# Designing a minibinder against a DUF192 domain

The target is a DUF192 domain-containing protein from Chloroflexota: MVRVGSLDFPVETAVKADDRIRGLSGRASLDAGTGMLFIFEKAERLRFWMREMEIPLDMVWISEDCRVVDVSENVPFPDPETSLEDLPRYAPESPAKYVLEINGGEAADLGLGVGDEVEFLNAIAGRFDC

The starting design is an 88-residue minibinder: GAYLPTAEEFKRLVKEDEEYKEELKALKGRVSLEEIAEVARRNPNISAEELAKRFVEKYGFDEKQAEFVRRLIEYYRETGSLEALYKR

Modelled complex:
Amino acid sequence: MVRVGSLDFPVETAVKADDRIRGLSGRASLDAGTGMLFIFEKAERLRFWMREMEIPLDMVWISEDCRVVDVSENVPFPDPETSLEDLPRYAPESPAKYVLEINGGEAADLGLGVGDEVEFLNAIAGRFDC
Amino acid sequence: GAYLPTAEEFKRLVKEDEEYKEELKALKGRVSLEEIAEVARRNPNISAEELAKRFVEKYGFDEKQAEFVRRLIEYYRETGSLEALYKR
């Protein structure tokens, strides 16, 4: 469970390198109000792409201080014929240590934004730095 | 979406991550890193993705192996050498 401000998102976690590299690729859908939490060893200007995505996403970029530092809103999924070299890259304006991916448009609909405090709950409570 | 590692991060994974080490070891049993570098060098205008498909056709690689070859070709193109991945 990831809490962002007053909002709770049940999440799958991507902690291992292969899990982060796969991400949500190939998913036909993502249940409303759920997401994937990507967990990194240190804060960086991470690069993400929408490789093999079939749905739009919001990318919520979270600092090592457990605050939302950026949101890439309603990122479109690519034309399946687009080559990997031509896929757009997405990065936060400030270094991030975690990324929460949720359905495209949910951040705006729920009022989630830059500056919101982030807390890890339940199965991930106390396992990482939030 | 999905994470897109940098060349430096890929190098770190190949040297330190057990799954990456196993994948490199398995690949080296099938094809030399020198051949991969040579193919990339001789075909600068062909995408890493397309070159990896040629390795699938030539060696019968599965999707995981093909993806690893693609990432090796990208590493070569960003850095000019694969030597850092196996040299201490």
């Amino acid at each position: 469970m990831v809490r962002v401000g007053s909002l709770d998102f049940p999440v799958e976690t991507a902690v291992k390198a292969d899990d982060r590299i796969r991400g949500l690729s190939g998913r036909a859908s993502l249940d409303a109000g759920t997401g994937m939490l990507f967990i990194f060893e240190k804060a960086e200007r991470l690069r993400f792409w929408m490789r093999e995505m079939e749905i739009p996403l919001d990318m919520v970029w979270i600092s090592e201080d457990c605050r939302v530092v950026d949101v890439s809103e309603n990122v479109p999924f690519p034309d399946p014929e687009t080559s990997l070299e031509d896929l757009p890259r997405y990065a936060p304006e400030s270094p991030a240590k975690y990324v929460l991916e949720i359905n495209g448009g949910e951040a705006a609909d729920l009022g989630l934004g830059v500056g919101d405090e982030v807390e890890f709950l339940n199965a991930i409570a106390g396992r990482f730095d939030c | 979406g999905a994470y897109l590692p940098t060349a430096e991060e890929f190098k770190r994974l190949v040297k330190e991550d057990e799954e990456y080490k196993e994948e490199l070891k398995a690949l080296k049993g099938r094809v030399s890193l020198e051949e991969i570098a040579e193919v990339a060098r001789r075909n600068p205008n062909i995408s890493a993705e397309e070159l990896a498909k040629r390795f699938v056709e030539k060696y019968g690689f599965d999707e995981k192996q093909a993806e690893f070859v693609r990432r090796l070709i990208e590493y070569y193109r960003e850095t000019g050498s694969l030597e850092a991945l196996y040299k201490r």

The site combines a helix (target A17 to R22), a strand bearing F40, and a long loop containing R47, F48, W49 and R51. The binder lays its N-terminal tail against these, while its helices reach target A17, D18, R51 and L84. All structures and outcomes here are computational predictions, not measured results.

## The tail and its supporting helices

Trial 1, G1L with R70D, ranks far worse than the start. Binder G1 hydrogen bonds through its backbone to target L24 and E101, while binder R70 rests on target L84 near R51. The variant cannot be placed reliably. Aspartate would remove the like-charge pairing with R51, but leucine may crowd the tip of the tail; the effects can't be separated.

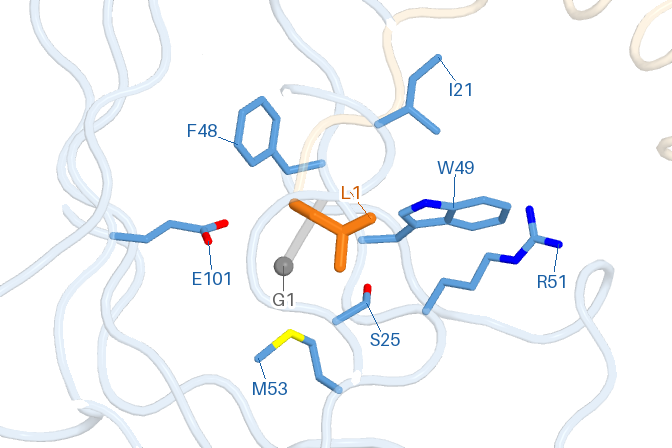
G1L near target F48, W49, M53 and E101, with the old side chain gray, the new one orange and target residues blue. Each close-up shows one of several predicted models, with close polar atoms joined by dashes; only those that persist from model to model count as bonds in the text.

Trial 2 combines Y3L, L4H, P5Y and R77Y for a large predicted loss. Binder Y3 lies against target R20, F40, L46 and F48, L4 against R47, W49 and R89, and P5 against I21. Binder R77 has no consistent partner. No dependable complex emerges, plausibly because so much of the tail changes at once.

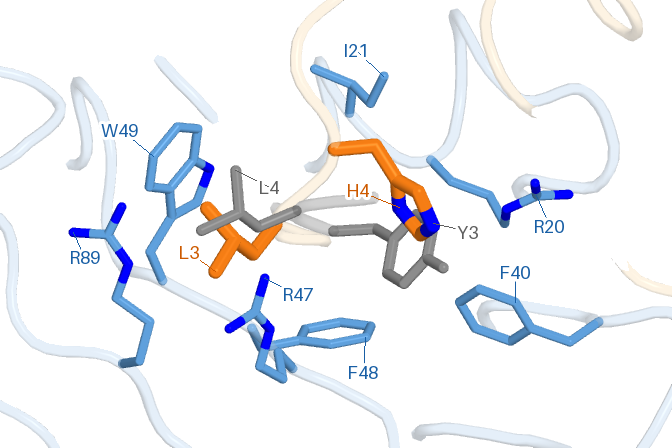
Y3L and L4H among target R20, F40, R47, F48, W49 and R89.

Trial 3 makes Y3R, P5A, S47F and R70Y, and scores far below the start. The binding mode becomes uncertain. Arginine at binder position 3 would put positive charge beside target R20 and nonpolar rings, a likely mismatch. However, the side chains touching target I21, E85 and L84 change too.

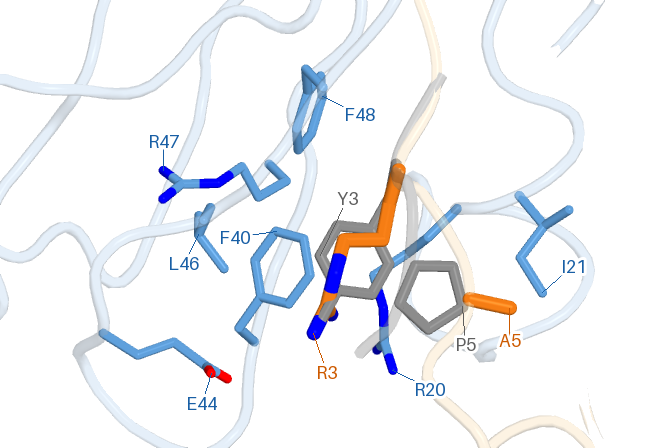
Y3R and P5A with target R20, I21, F40, R47 and F48.

In trial 4, A2E, L4I, L13F and R77K are disfavored by the calculation. Binder A2 only pairs its backbone with target W49, whereas E2 also reaches I21, R22 and S25 and forms a salt bridge with R51, close to the like-charged E52. Binder I4 adds contact with target F48, F13 still touches A17, and K77 stays clear. Meanwhile, the hydrogen bonds from binder G1 to target L24 and from P5 to R47 disappear. The added contacts may come at the price of a poorly seated backbone.

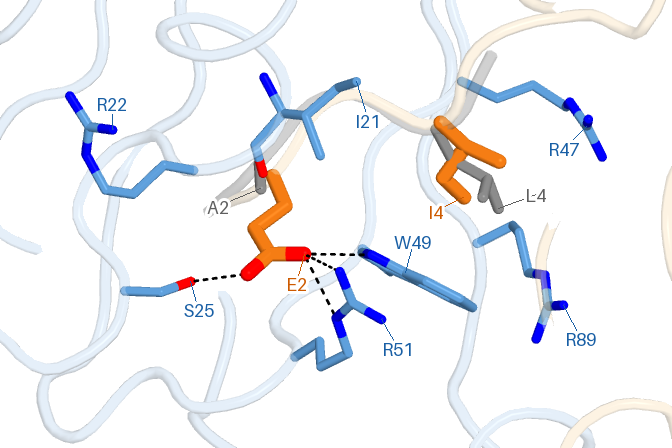
A2E and L4I with target I21, R22, S25, R47, W49, R51 and R89.

Trial 5, R12D plus E49A, ranks worse. Binder E49 leans on target L84 and hydrogen bonds to its backbone; alanine does neither and only grazes E85. That is the visible cost, since binder position 12 has no regular partner before or after, though its charge reversal could also matter.

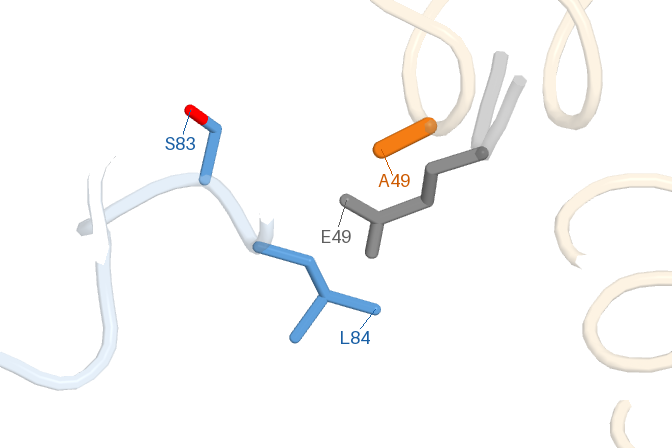
E49A beside target S83 and L84.

## The tail beside target W49 and F48

A2F and R70K, in trial 6, bring a large predicted loss. The complex is too uncertain to yield contacts. Lysine preserves the charge beside target L84, so I suspect the bulky ring, which sits where the binder's backbone pairs with target W49.

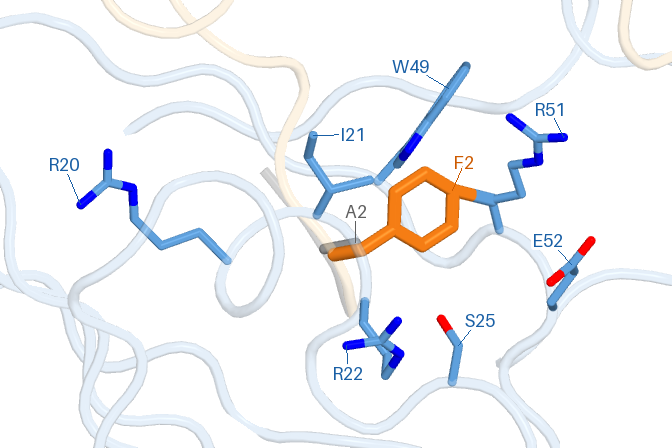
A2F near target I21, R22, W49 and R51.

Trial 7 pairs A2E with E9L and ranks far worse. Binder E9 only brushes target R20 in the starting design, and the variant has no trustworthy placement. Because A2E still gives a defined complex in trial 4, the accompanying edits appear to matter.

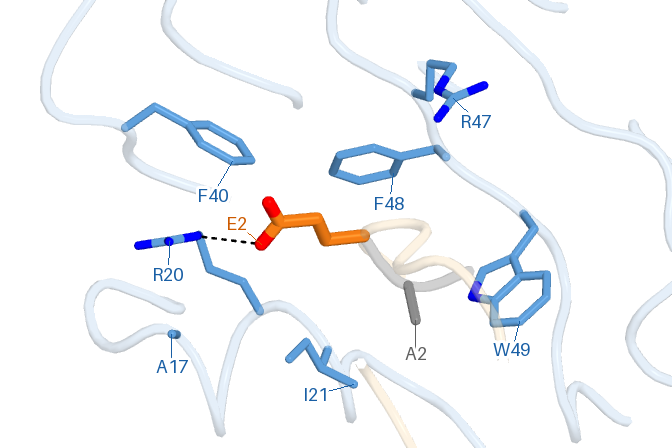
A2E with target R20, I21, F48 and W49.

The calculation strongly disfavors trial 8, made of Y3M, Q65E, E67D and T79V. No clear binding mode remains. Methionine removes the ring lying against target F40 and F48, and aspartate shortens the binder side chain that bridges to target R51. Binder Q65 and T79 have no lasting contacts. Losing the ring is a plausible cause, but it isn't isolated.

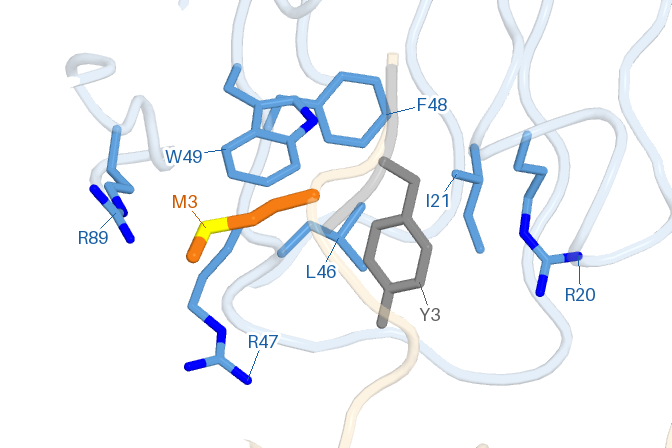
Y3M among target R20, I21, L46 and F48.

Trial 9 tests A2I alone, and it scores far below the start. This edit is enough to leave the binder without a reliable position. Isoleucine branches right beside the backbone, which may obstruct the pairing with target W49 that alanine allows.

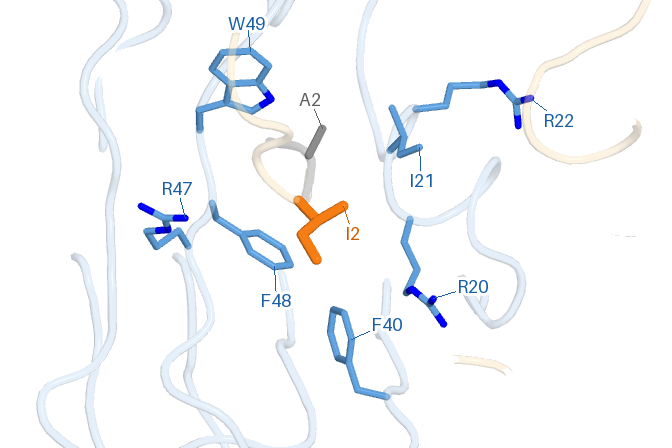
A2I near target I21, R22, F48 and W49.

With G1I and P5W, trial 10 ranks far worse. Again the complex is poorly defined. Both edits add bulk where the binder's backbone makes hydrogen bonds, to target L24 and E101 at position 1 and to R47 at position 5. Either could unseat the tail.

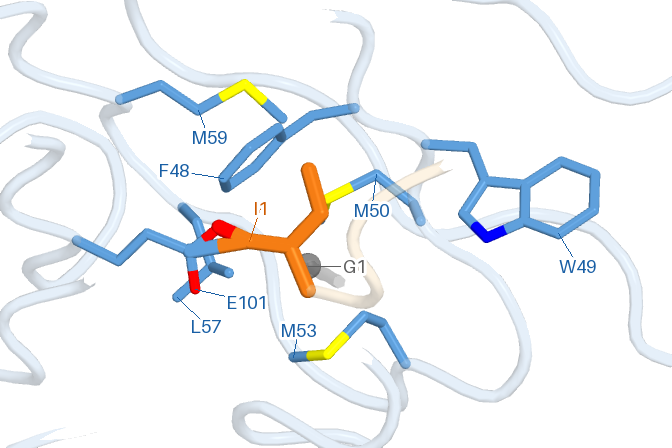
G1I with target F48, M50, M53, L57 and E101.

Trial 11, Y3F with E67D, ranks better and becomes the running best. Binder F3 keeps the backbone bond to target R20 and the contacts with R20, F40 and F48, giving up L46. Binder D67 retains the salt bridge to target R51, and binder R12 gains one to E44. Perhaps this largely nonpolar spot prefers a ring without a hydroxyl, although either edit could be responsible. E67D is evidently tolerable here, which shifts suspicion in trial 8 toward the other edits.

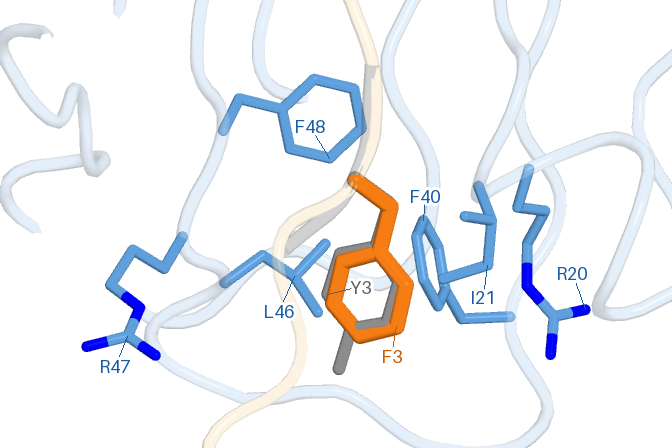
Y3F against target R20, F40, L46 and F48.

## Target R47, R89 and E44

Trial 12, L4D alone, is a predicted gain and is carried forward. Leucine lies against target R47, W49 and R89. Aspartate keeps the backbone bonds to R47 and the contact with W49, and adds salt bridges to both arginines. Elsewhere, binder R71 comes near the like-charged target R51. The likely lesson is that a hydrophobic residue touching arginines may be occupying a spot better suited to an acid.

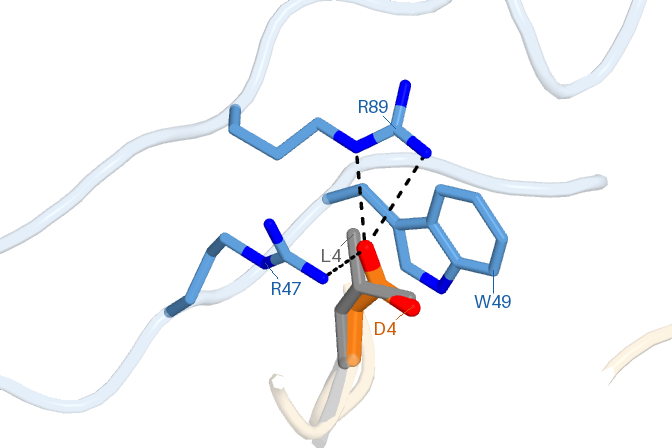
L4D with target R47, W49 and R89.

E9P, in trial 13, scores far below the running best. Binder E9 now sits near target E44, so removing its charge might seem helpful, yet the variant has no dependable placement. Proline lacks a backbone NH and may distort the binder's first helix.

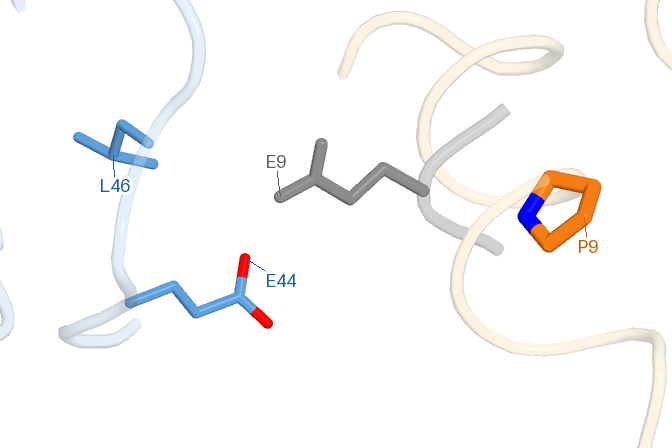
E9P near target E44 and L46, with the variant laid onto the earlier design's pose.

Trial 14 brings E9Q, L13I, K28L and Y86F, and is favored by the calculation, so all four stay. Binder Q9 replaces the like-charge pairing with a hydrogen bond to target E44, and also bonds to the backbone of R45. Binder I13 rests on target A17, which leucine only skims in the previous best, and binder Y20 settles against target D18 and I21. Binder positions 28 and 86 remain out of regular contact. Glutamine offers the clearest rationale, replacing an acid with a hydrogen bond donor of similar size, but it isn't tested alone.

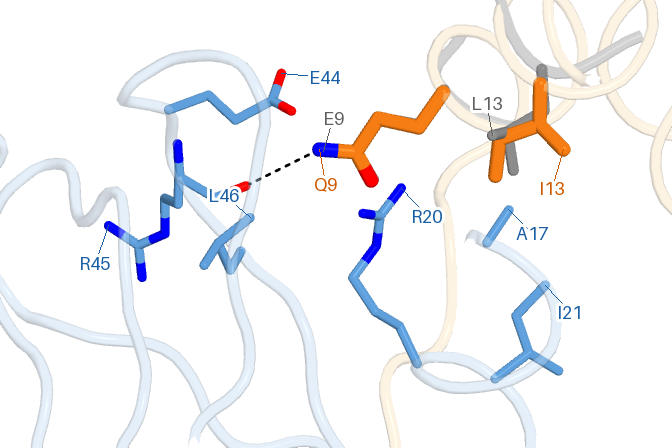
E9Q and L13I with target A17, R20, E44 and R45.

## The space between target I21 and R51

Trial 15, A2M, ranks worse than the running best. Methionine preserves the backbone pairing with target W49 and adds side-chain contact with I21, R22, S25, W49, R51 and M53. The contacts alone don't explain the loss. The space may be tight, with a flexible chain fitting only under strain.

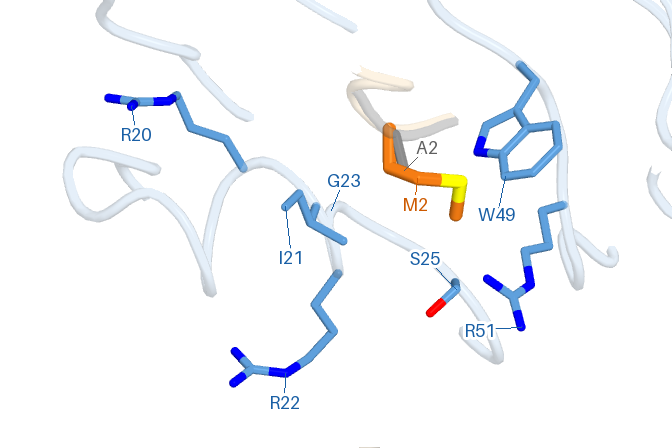
A2M among target I21, R22, S25, W49 and R51.

Trial 16 tries A2L with D17E and gives a large predicted loss. Binder L2 touches the same target residues as methionine. Binder E17 still meets target A17 but approaches the like-charged E41. Binder E19 gains contact with target D18, while Q9 loses its bond to the R45 backbone. Crowding at position 2 would fit the earlier variants, and repulsion may add to it.

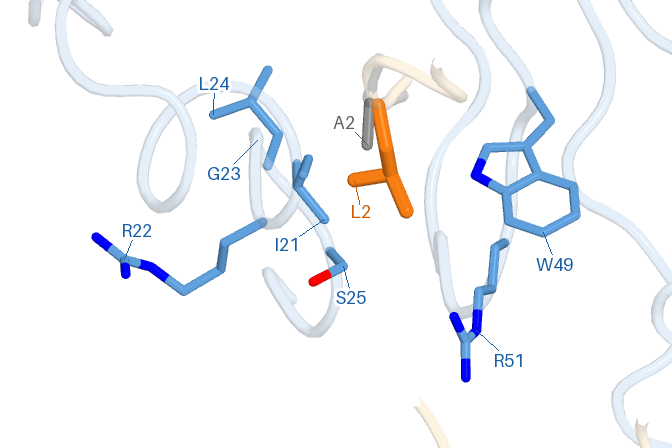
A2L among target I21, R22, S25, W49 and R51.

## The charged rim and the binder's outer surface

D4G and Q9K make up trial 17, which the calculation strongly disfavors. The binder can no longer be positioned with confidence. Glycine forfeits the salt bridges to target R47 and R89 and probably loosens the tail. Lysine could in principle pair with target E44, but the combination gives no evidence of that.

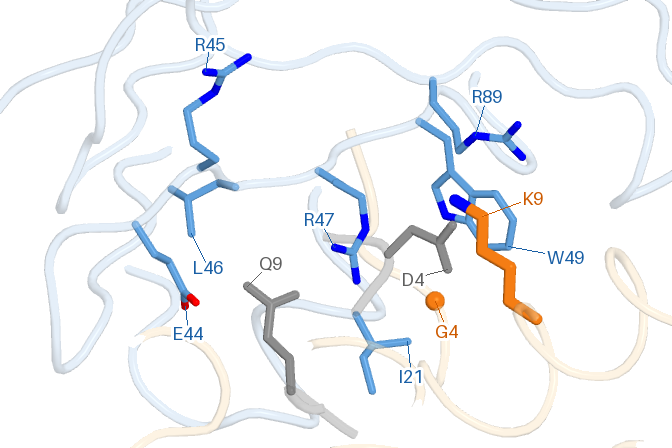
D4G and Q9K with target E44, R45, R47, W49 and R89.

Trial 18, R12H with R70Q, ranks far worse. Binder R12 bridges to target E44 near K42, and R70 lies on target L84 near R51. Both edits would ease like-charge pairings, yet no reliable complex results. The arginines' reach, and the salt bridge at position 12, may be worth more than the repulsion costs.

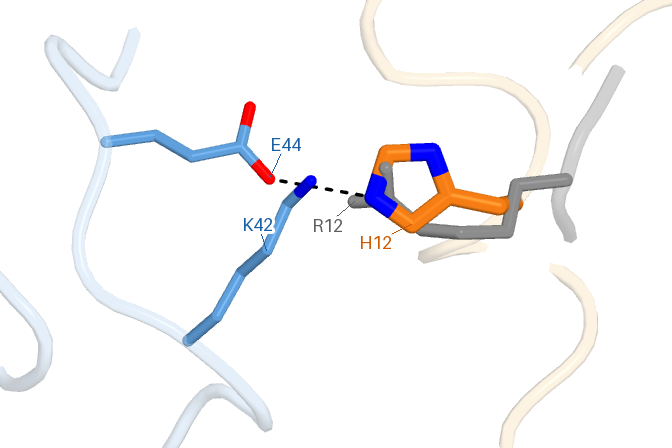
R12H beside target K42 and E44.

In trial 19, K15Q and K25L score above the running best and are kept. Neither binder position consistently touches the target before or after. Binder D17 gains a hydrogen bond to the backbone of target A17, while binder Y20 loses contact with target D18 and binder E23 moves near it. Any benefit is probably indirect, perhaps through helix positioning or overall charge; the contacts don't settle it.

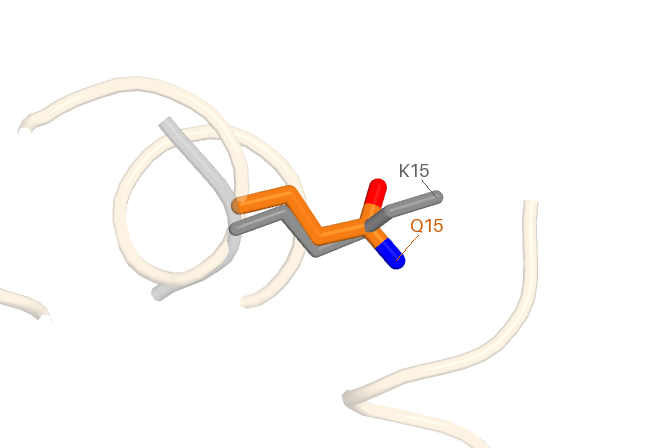
K15Q, with no target residue close enough to be drawn.

## The whole interface

The design from trial 19 is the overall best: GAFDPTAEQFKRIVQEDEEYKEELLALLGRVSLEEIAEVARRNPNISAEELAKRFVEKYGFDEKQADFVRRLIEYYRETGSLEALFKR

It carries Y3F, L4D, E9Q, L13I, K15Q, K25L, K28L, E67D and Y86F. It ranks far better than the start, and its interface is confidently predicted.

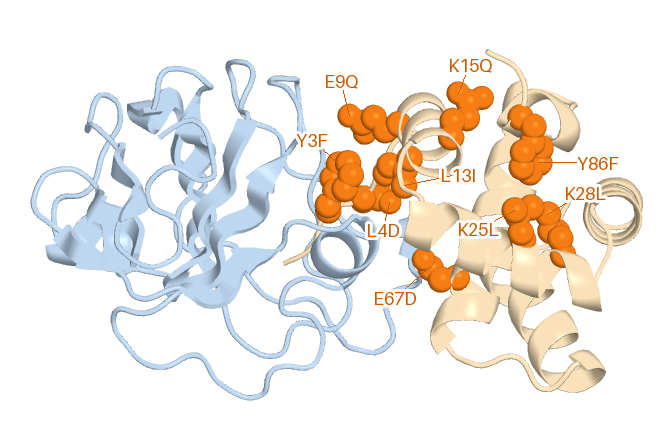
The final complex, with the target pale blue, the binder pale orange and side chains that differ from the start as orange spheres.

The predictions favor a binder whose tail hydrogen bonds through its backbone to target L24, E101, W49, R20 and R47. That tail does best with glycine at position 1, alanine at 2, phenylalanine at 3 against target F40 and F48, aspartate at 4 for target R47 and R89, and proline at 5 against target I21. The evidence is cleanest at positions 2 and 4, where single edits are tested.

Around the tail, the favored design presents Q9 and R12 to target E44, E49 and R70 to target L84, and an acid at position 67 to target R51, though these preferences rest on combined edits. The calculations argue against enlarging position 2, even when that adds contacts, and against proline at position 9. More tentatively, they disfavor bulk at position 1, losing the ring at 3, and replacing R12 or R70 just to remove a like-charge pairing.